Fitting a minibinder to the loops of a cytochrome c domain

How do you grip a surface where aromatic rings sit among polar side chains and exposed backbone? Covering the rings pays, but burying a polar group without a hydrogen-bond partner costs. That is the problem at this site, a patch of loops beside a helix on a cytochrome c domain-containing protein from Gammaproteobacteria. Nothing here is measured: structures and binding effects alike are computational predictions.

The target: MNRLVMFLMLATLLSACGSGEQDTAQKSPPVTADLRRSSDVATVQKGFRLYQENCATCHGSEGQGAPNWQQVGADGKYPPPPLNGTGHAWHHPQAALVRTIKHGTVAIGGKMPALGEKLDDEEIAAVITWFQSRWPDELYQAWARMDRQSRQN

The starting binder, 63 residues long: MSKTVRELADEAMRDNPDNPGIRQFYEAYKIAVKVSGYPPDSPHDDPLYLRDIKEMIEEILKQ

Here is the predicted structure of the unmutated complex.
């Protein structure tokens, strides 16, 4: 079976897809377990180092954001918000978090610089993995469900 | 008057009670308030954030 749509032609290479999908006996596939964080220690540590080097000056060394982040500053712009789950990051799917980090917000009236010249996509994903590791588990699970929905097949 | 995040979330849920994507968004919003101290009622919330919430709600409703 199949994912419904597929009914098709997905290659019959066994393994394929998923997890390549490699190891599945295919009658009725098992229901997926809960959406847990999938972060090995190396990825979290890489994200931490990159975050300290590129993000912490503005967002705080623990992702806590700038003081008074909810009030517009003297420059007419809002200070950097928390990334530790107590701010606004929870409603962005992964693709939107990546775009915001790559492109910044200056062109649309914010003050976050673009970081895409310094960090590639894998490095940006590692930064996201690290700051999401600060989120309470219940919040991360809710985010992961929204993120999965945004990727519908 | 500009709306707060809470007003945007409540309106989306009230107007679309059977939309599964809106329900998932609303559940995440309630969890964020409960477990992370997410502040839903700022009367001067960042306009970029409010725009992003509106755009996300609109994208969900297109599905």
């Amino acid at each position: 079976m199949n994912r419904l749509v597929m009914f098709l032609m997905l290659a019959t290479l066994l393994s394929a897809c998923g997890s390549g999908e490699q190891d599945t006996a295919q009658k009725s596939p098992p229901v997926t377990a809960d959406l847990r964080r999938s972060s090995d220690v190396a990825t979290v540590q890489k994200g931490f180092r990159l975050y300290q080097e590129n993000c912490a000056t503005c967002h705080g060394s623990e992702g806590q954001g700038a003081p008074n982040w909810q009030q517009v500053g003297a420059d007419g712009k809002y200070p950097p918000p928390p990334l530790n789950g107590t701010g606004h990051a929870w409603h962005h799917p992964q693709a939107a978090l990546v775009r915001t980090i790559k492109h910044g917000t200056v062109a649309i009236g914010g003050k976050m610089p673009a970081l895409g010249e310094k960090l590639d996509d894998e490095e940006i994903a590692a930064v996201i993995t690290w700051f999401q590791s600060r989120w309470p588990d219940e919040l991360y699970q809710a985010w992961a469900r929204m993120d999965r929905q945004s990727r519908q097949n | 008057m500009s709306k707060t995040v809470r007003e945007l979330a409540d309106e989306a849920m009230r107007d679309n009670p059977d939309n599964p994507g809106i329900r998932q968004f609303y559940e995440a919003y309630k969890i964020a308030v409960k477990v992370s101290g997410y502040p839903p009622d700022s009367p001067h919330d960042d306009p970029l954030y409010l725009r992003d919430i509106k755009e996300m709600i609109e994208e969900i409703l297109k599905q």

At the start, the binder's second helix lays F25, A28, Y29 and A32 against target W90, while its third helix meets target H88, H91 and H92. Each trial adds mutations to the best design so far. They arrive in groups, so explanations are inferences.

Trial 1 changes P to E at position 39 and R to K at position 51. Judged against the start, the pair confers greatly improved predicted binding. Loop residue P39 only grazes target Q70 and T86, and E39 has no steady partner. In the third helix, R51 brushes target I108, while K51 sits near the like-charged target R99. These contacts don't explain the gain, though the binder does shift, bringing its V5 onto target H91 and its A28 and I31 onto target A142. Both mutations carry forward.

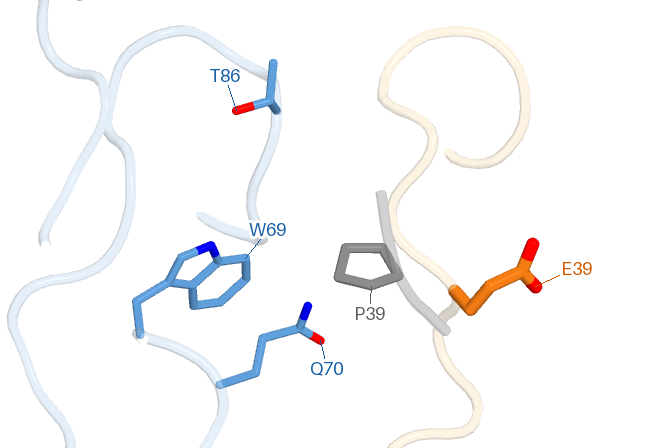
P to E at position 39 near target W69, Q70 and T86, with the old side chain gray, the new one orange and the target's residues blue. Throughout, dashed lines are the polar contacts of just the one model drawn; the discussion ignores those that don't recur across predictions.

Trial 2 tries A to V at position 28 and D to E at position 46. After these mutations, the binder is predicted to hold on far more loosely than the best design so far, with no reliable pose. A28 nestles against target A142 and M146, where a branched valine may fit awkwardly. Loop residue D46 only skims target Y78. Neither mutation stays.

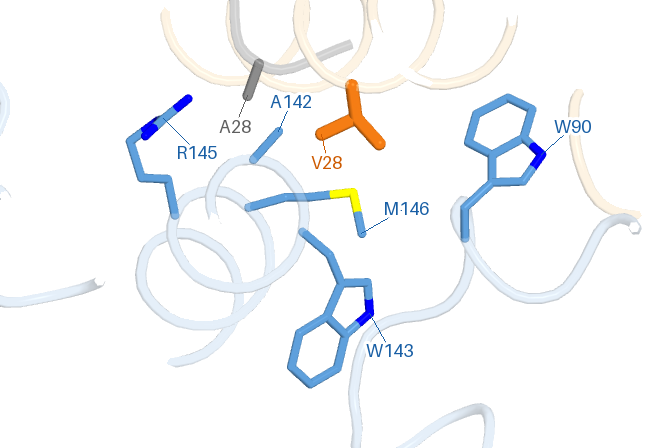
A to V at position 28, with target W90, A142 and M146.

Trial 3 combines Q to L at position 24, S to V at position 36 and P to F at position 47. Versus the best design so far, this variant is predicted to be much the weaker binder, and its placement is uncertain. Q24 hardly reaches target Q149, and P47 has no steady contact. S36, however, hydrogen-bonds to target W90, which valine's side chain cannot do, making that mutation a plausible culprit.

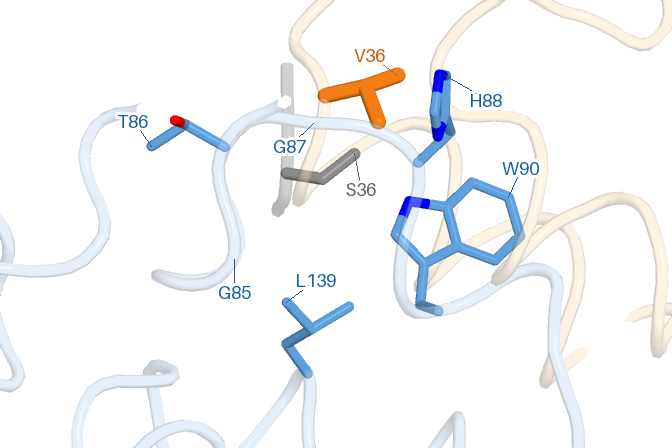
S to V at position 36, laid onto the earlier pose near target T86, W90 and L139.

Trial 4 makes H to W at position 44 and E to V at position 59. The way I read the prediction, this is a large loss for binding. Loop residue H44 rests on target Y78; in the shifted pose, W44 lies against target Q70 and makes a backbone hydrogen bond to Y78. V59 loses the glutamate's contact with target S150. A bigger ring evidently guarantees nothing.

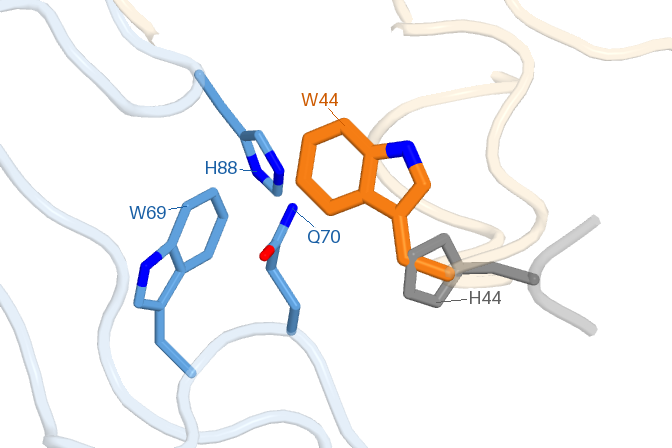
H to W at position 44 near target W69, Q70 and H88, with the old binder laid onto the new pose.

Trial 5 brings A to R at position 28, Y to H at position 38 and D to L at position 52. When you put these in, predicted affinity falls steeply, and no trustworthy pose emerges. Arginine brings charge to a nonpolar contact, histidine shrinks a ring that spans target W69, G87, H88 and H91, and leucine cannot keep D52's hydrogen bond to target H92. Any could be responsible.

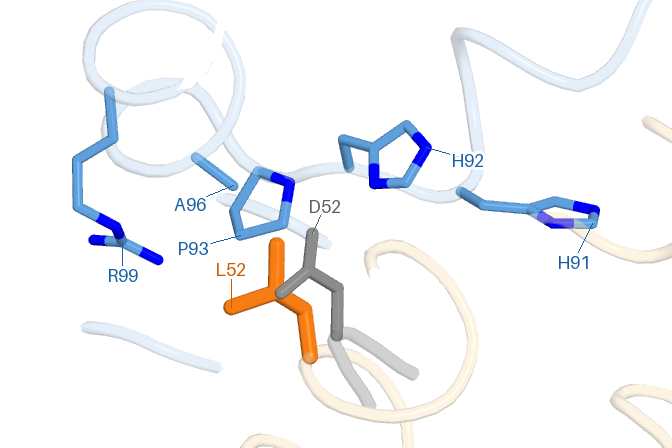
D to L at position 52, laid onto the earlier pose beside target H91, H92 and P93.

Trial 6 changes Y to L at position 38, D to S at position 45 and E to A at position 59. Judged against the best design so far, the set confers greatly diminished predicted binding. The binder moves, and L38 merely brushes target W69, Q70 and T86, suggesting that leucine poorly replaces tyrosine's broad face. Position 45 grazes target Y78 either way, and A59 lets go of target S150.

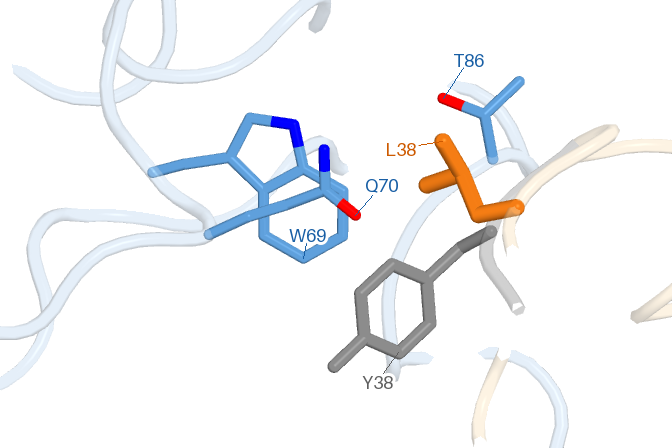
Y to L at position 38 near target W69, Q70 and T86, with the old binder laid onto the new pose.

Trial 7 pairs V to R at position 33 with Y to F at position 49. With both, the modelled binder holds on much more loosely. V33 leans on target W90, whereas R33 finds no lasting partner. Y49 lies against target H88 and H92; F49, lacking the hydroxyl, meets H88, W90 and H91 in a shifted pose. The ring stays engaged, so I suspect the lost valine contact, though the hydroxyl may matter too.

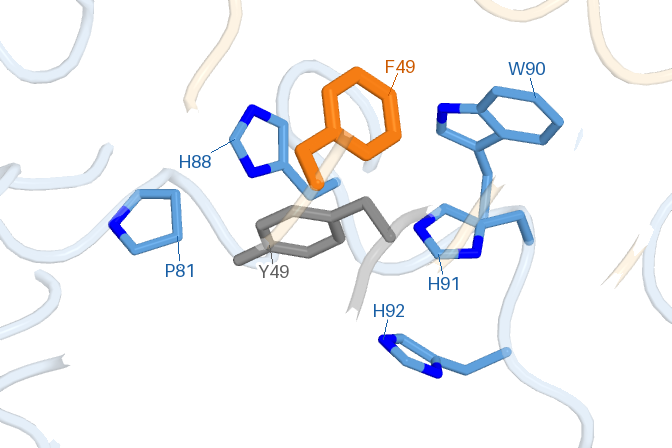
Y to F at position 49 among target H88, W90, H91 and H92.

Trial 8 tests A to D at position 32, V to F at position 35 and I to M at position 53. Versus the best design so far, this is predicted to be a far weaker binder, with no dependable pose. Aspartate puts charge where A32 touches target W90, a likely cost if water is excluded. Phenylalanine may crowd V35's seat on target P136, E138 and L139, and methionine is floppier than I53, which rests on target H91.

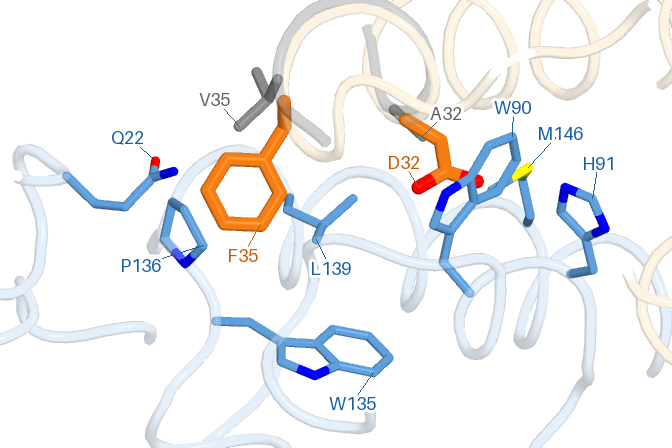
V to F at position 35 and A to D at position 32, laid onto the earlier pose near target W90, P136 and L139.

Trial 9 makes A to S at position 32, Y to L at position 49 and K to F at position 62. As I see it, this is a large predicted loss. S32 keeps alanine's contact with target W90 and adds a hydrogen bond, and the shifted binder gains a salt bridge from its E27 to target R145. But L49 keeps only target H88, losing H92, and F62 drops lysine's faint contact with target N153. The new polar bonds apparently don't compensate.

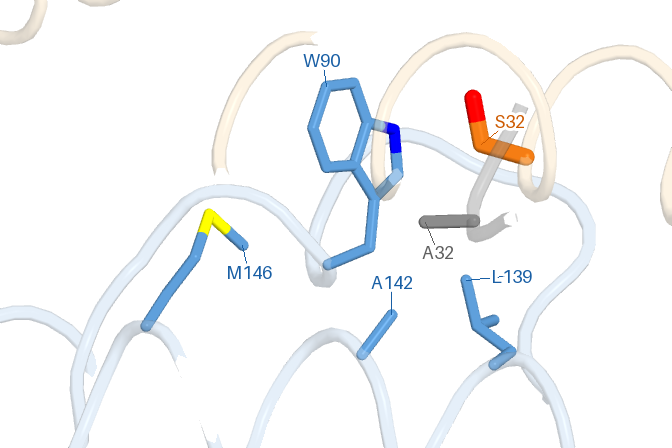
A to S at position 32, with target W90, L139 and M146.

Trial 10 tries F to Y at position 25 and D to K at position 52. Put these in, and computed affinity drops sharply, leaving the pose unresolved. F25 sits against target M146, where an added hydroxyl may lack a partner. Lysine reverses D52's charge and, like leucine earlier, removes the carboxylate that suits target H92.

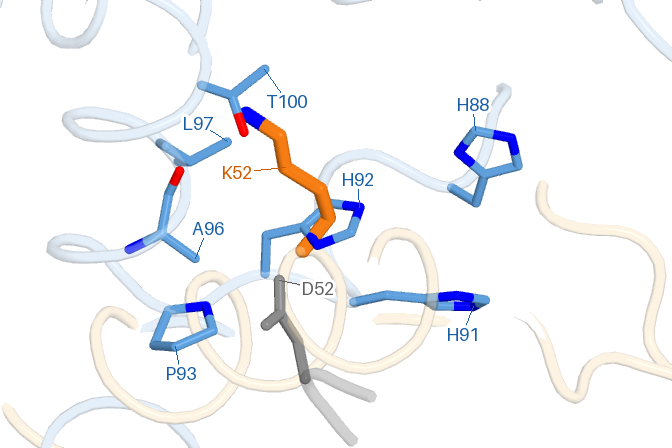
D to K at position 52, laid onto the earlier pose near target H91, H92 and P93.

Trial 11 combines G to A at position 21, Y to E at position 38 and Q to R at position 63. Judged against the best design so far, they confer diminished predicted binding. Position 21 skims target Q149 either way. E38 hydrogen-bonds to target Q70 in a shifted pose but gives up tyrosine's wider packing. At the binder's tip, R63 loses glutamine's hydrogen bond to the backbone of target Q149 and its contact with Q152.

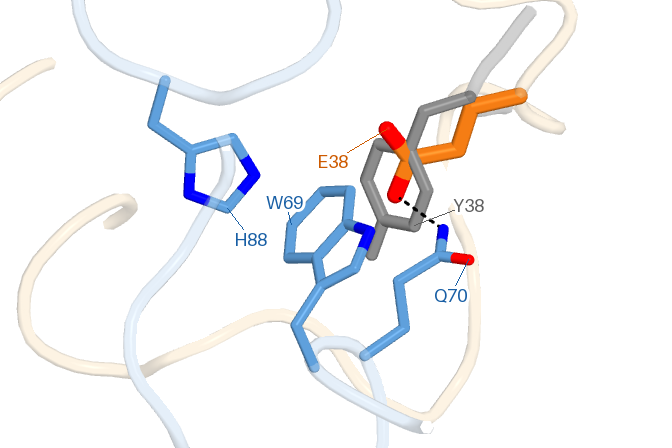
Y to E at position 38 near target W69, Q70 and H88, with the old binder laid onto the new pose.

Trial 12 changes Y to I at position 38, L to V at position 48 and K to H at position 62. Afterward, the binder is expected to hold on far more loosely. As the pose moves, I38 meets only target W69 and Q70. V48 loses leucine's hydrophobic contact with target I108, perhaps for lack of reach, and H62 has no steady partner.

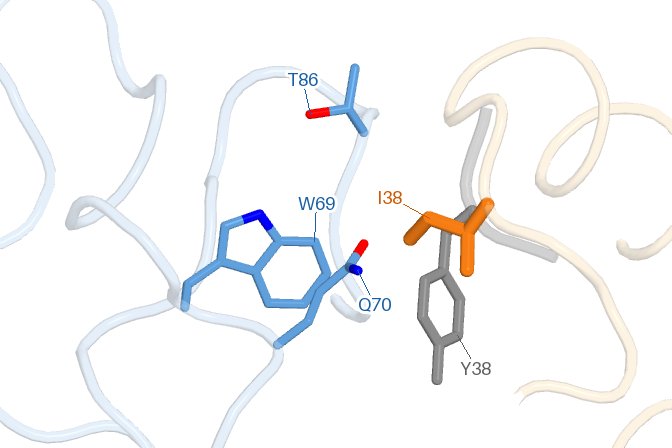
Y to I at position 38 near target W69, Q70 and T86, with the old binder laid onto the new pose.

Trial 13 makes A to L at position 28 and I to F at position 53. Versus the best design so far, this variant is predicted to be the weaker binder. L28 adds target W90 and W143 to alanine's partners, and F53 adds W90 to H91. Yet the binder shifts, and its F25 leaves target M146. Bulk can evidently fit at 28, but perhaps only by disturbing neighboring contacts.

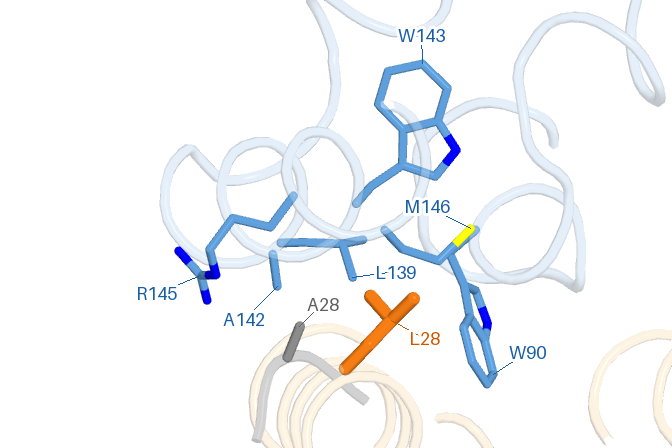
A to L at position 28 among target W90, A142, W143 and M146.

Trial 14 pairs H to A at position 44 with Q to R at position 63. To my eye, the prediction is a large loss, with no credible pose. Alanine removes the ring resting on target Y78, and arginine again replaces the glutamine bonded to target Q149. Both histidine replacements, large and small, now belong to rejected variants.

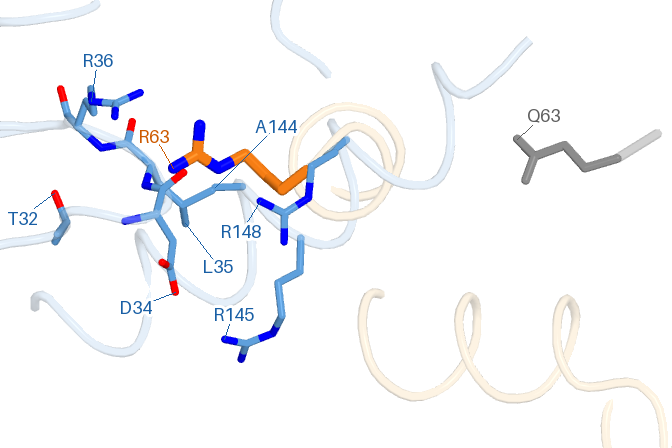
Q to R at position 63, laid onto the earlier pose near target R36, R145 and R148.

Trial 15 tries A to I at position 32 and D to L at position 52. When these go in, predicted affinity falls a long way, and the binder's placement is again uncertain. Isoleucine is nonpolar like alanine but may be a poor shape against target W90. Leucine also removes D52's bond to target H92, so the blame cannot be divided.

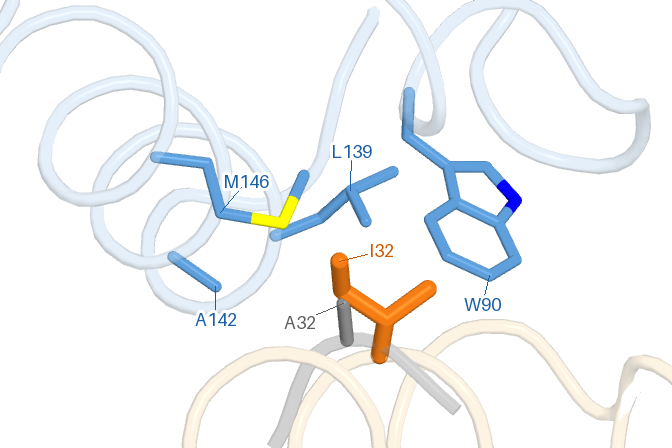
A to I at position 32, with target W90, L139 and M146.

Trial 16 brings P to E at position 20, Q to L at position 24 and M to R at position 56. Judged against the best design so far, the trio confers improved predicted binding, and all three carry forward. E20 just reaches target Q149, where proline had no steady contact. L24 turns a glancing touch into packing against target R145 and Q149, plausibly along their hydrocarbon stems, which suggests it was not the problem in trial 3. R56 keeps methionine's contact with target P93 but loses M146 and S150. The binder's F25 and A28 settle onto target W90, but they do so in several rejected variants too, so that alone cannot explain the gain.

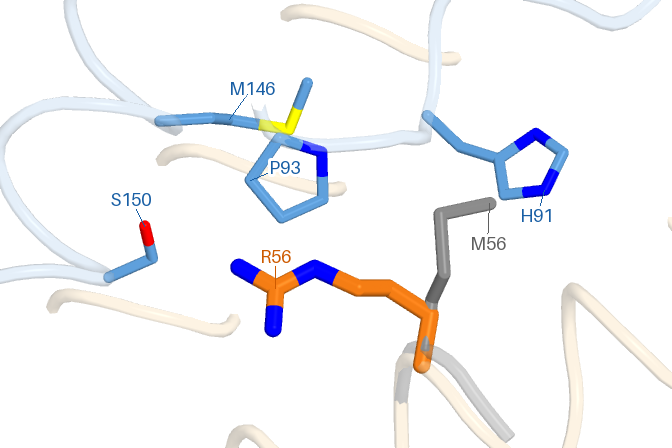
M to R at position 56 near target P93, M146 and S150, with the old binder laid onto the new pose.

Trial 17 changes A to E at position 32 and K to Q at position 34. After these mutations, the binder is predicted to hold on far more loosely than the best design so far. E32 reaches beyond alanine's contact with target W90, hydrogen-bonding to both W90 and H88, but stripping water from a carboxylate may cost more than those bonds repay. Neutral Q34 also loses lysine's salt bridge to target E138. Neither stays.

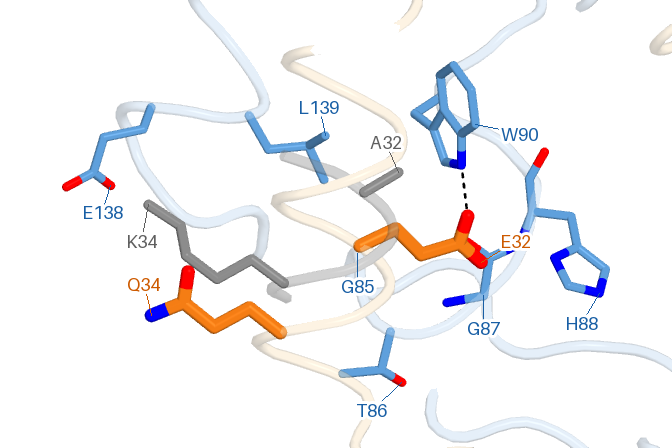
A to E at position 32 and K to Q at position 34, with target H88, W90 and E138.

The best design overall comes from trial 16. It carries E20, L24, E39, K51 and R56, has a confidently modelled interface, and is predicted to bind far better than the start.

Its sequence: MSKTVRELADEAMRDNPDNEGIRLFYEAYKIAVKVSGYEPDSPHDDPLYLKDIKERIEEILKQ

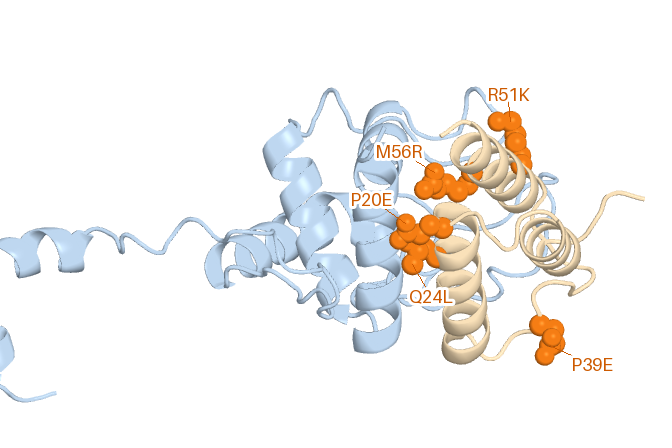
The final complex, with the target pale blue, the binder pale orange and side chains that differ from the start as orange spheres.

So what does this target want? The predictions favor surrounding target W90 with the binder's aromatic F25 and Y29, small A28 and A32, and hydrophobic I53. Nearby, they favor leucine at 24 against target R145 and Q149, I31 on target L139, V35 on target P136, and a positive charge at 34 for target E138. Along the target's loops, they favor tyrosine at 38 by W69 and Q70, histidine at 44 by Y78, leucine at 48 on I108, tyrosine at 49 among H88, W90 and H91, and aspartate at 52 bonded to H92.

They disfavor variants that replace either alanine, give up either tested tyrosine or remove the carboxylate at 52, though no mutation is tested alone. Above all, avoid trusting an extra hydrogen bond or a bigger side chain on sight: here, both often accompany weaker predicted binding.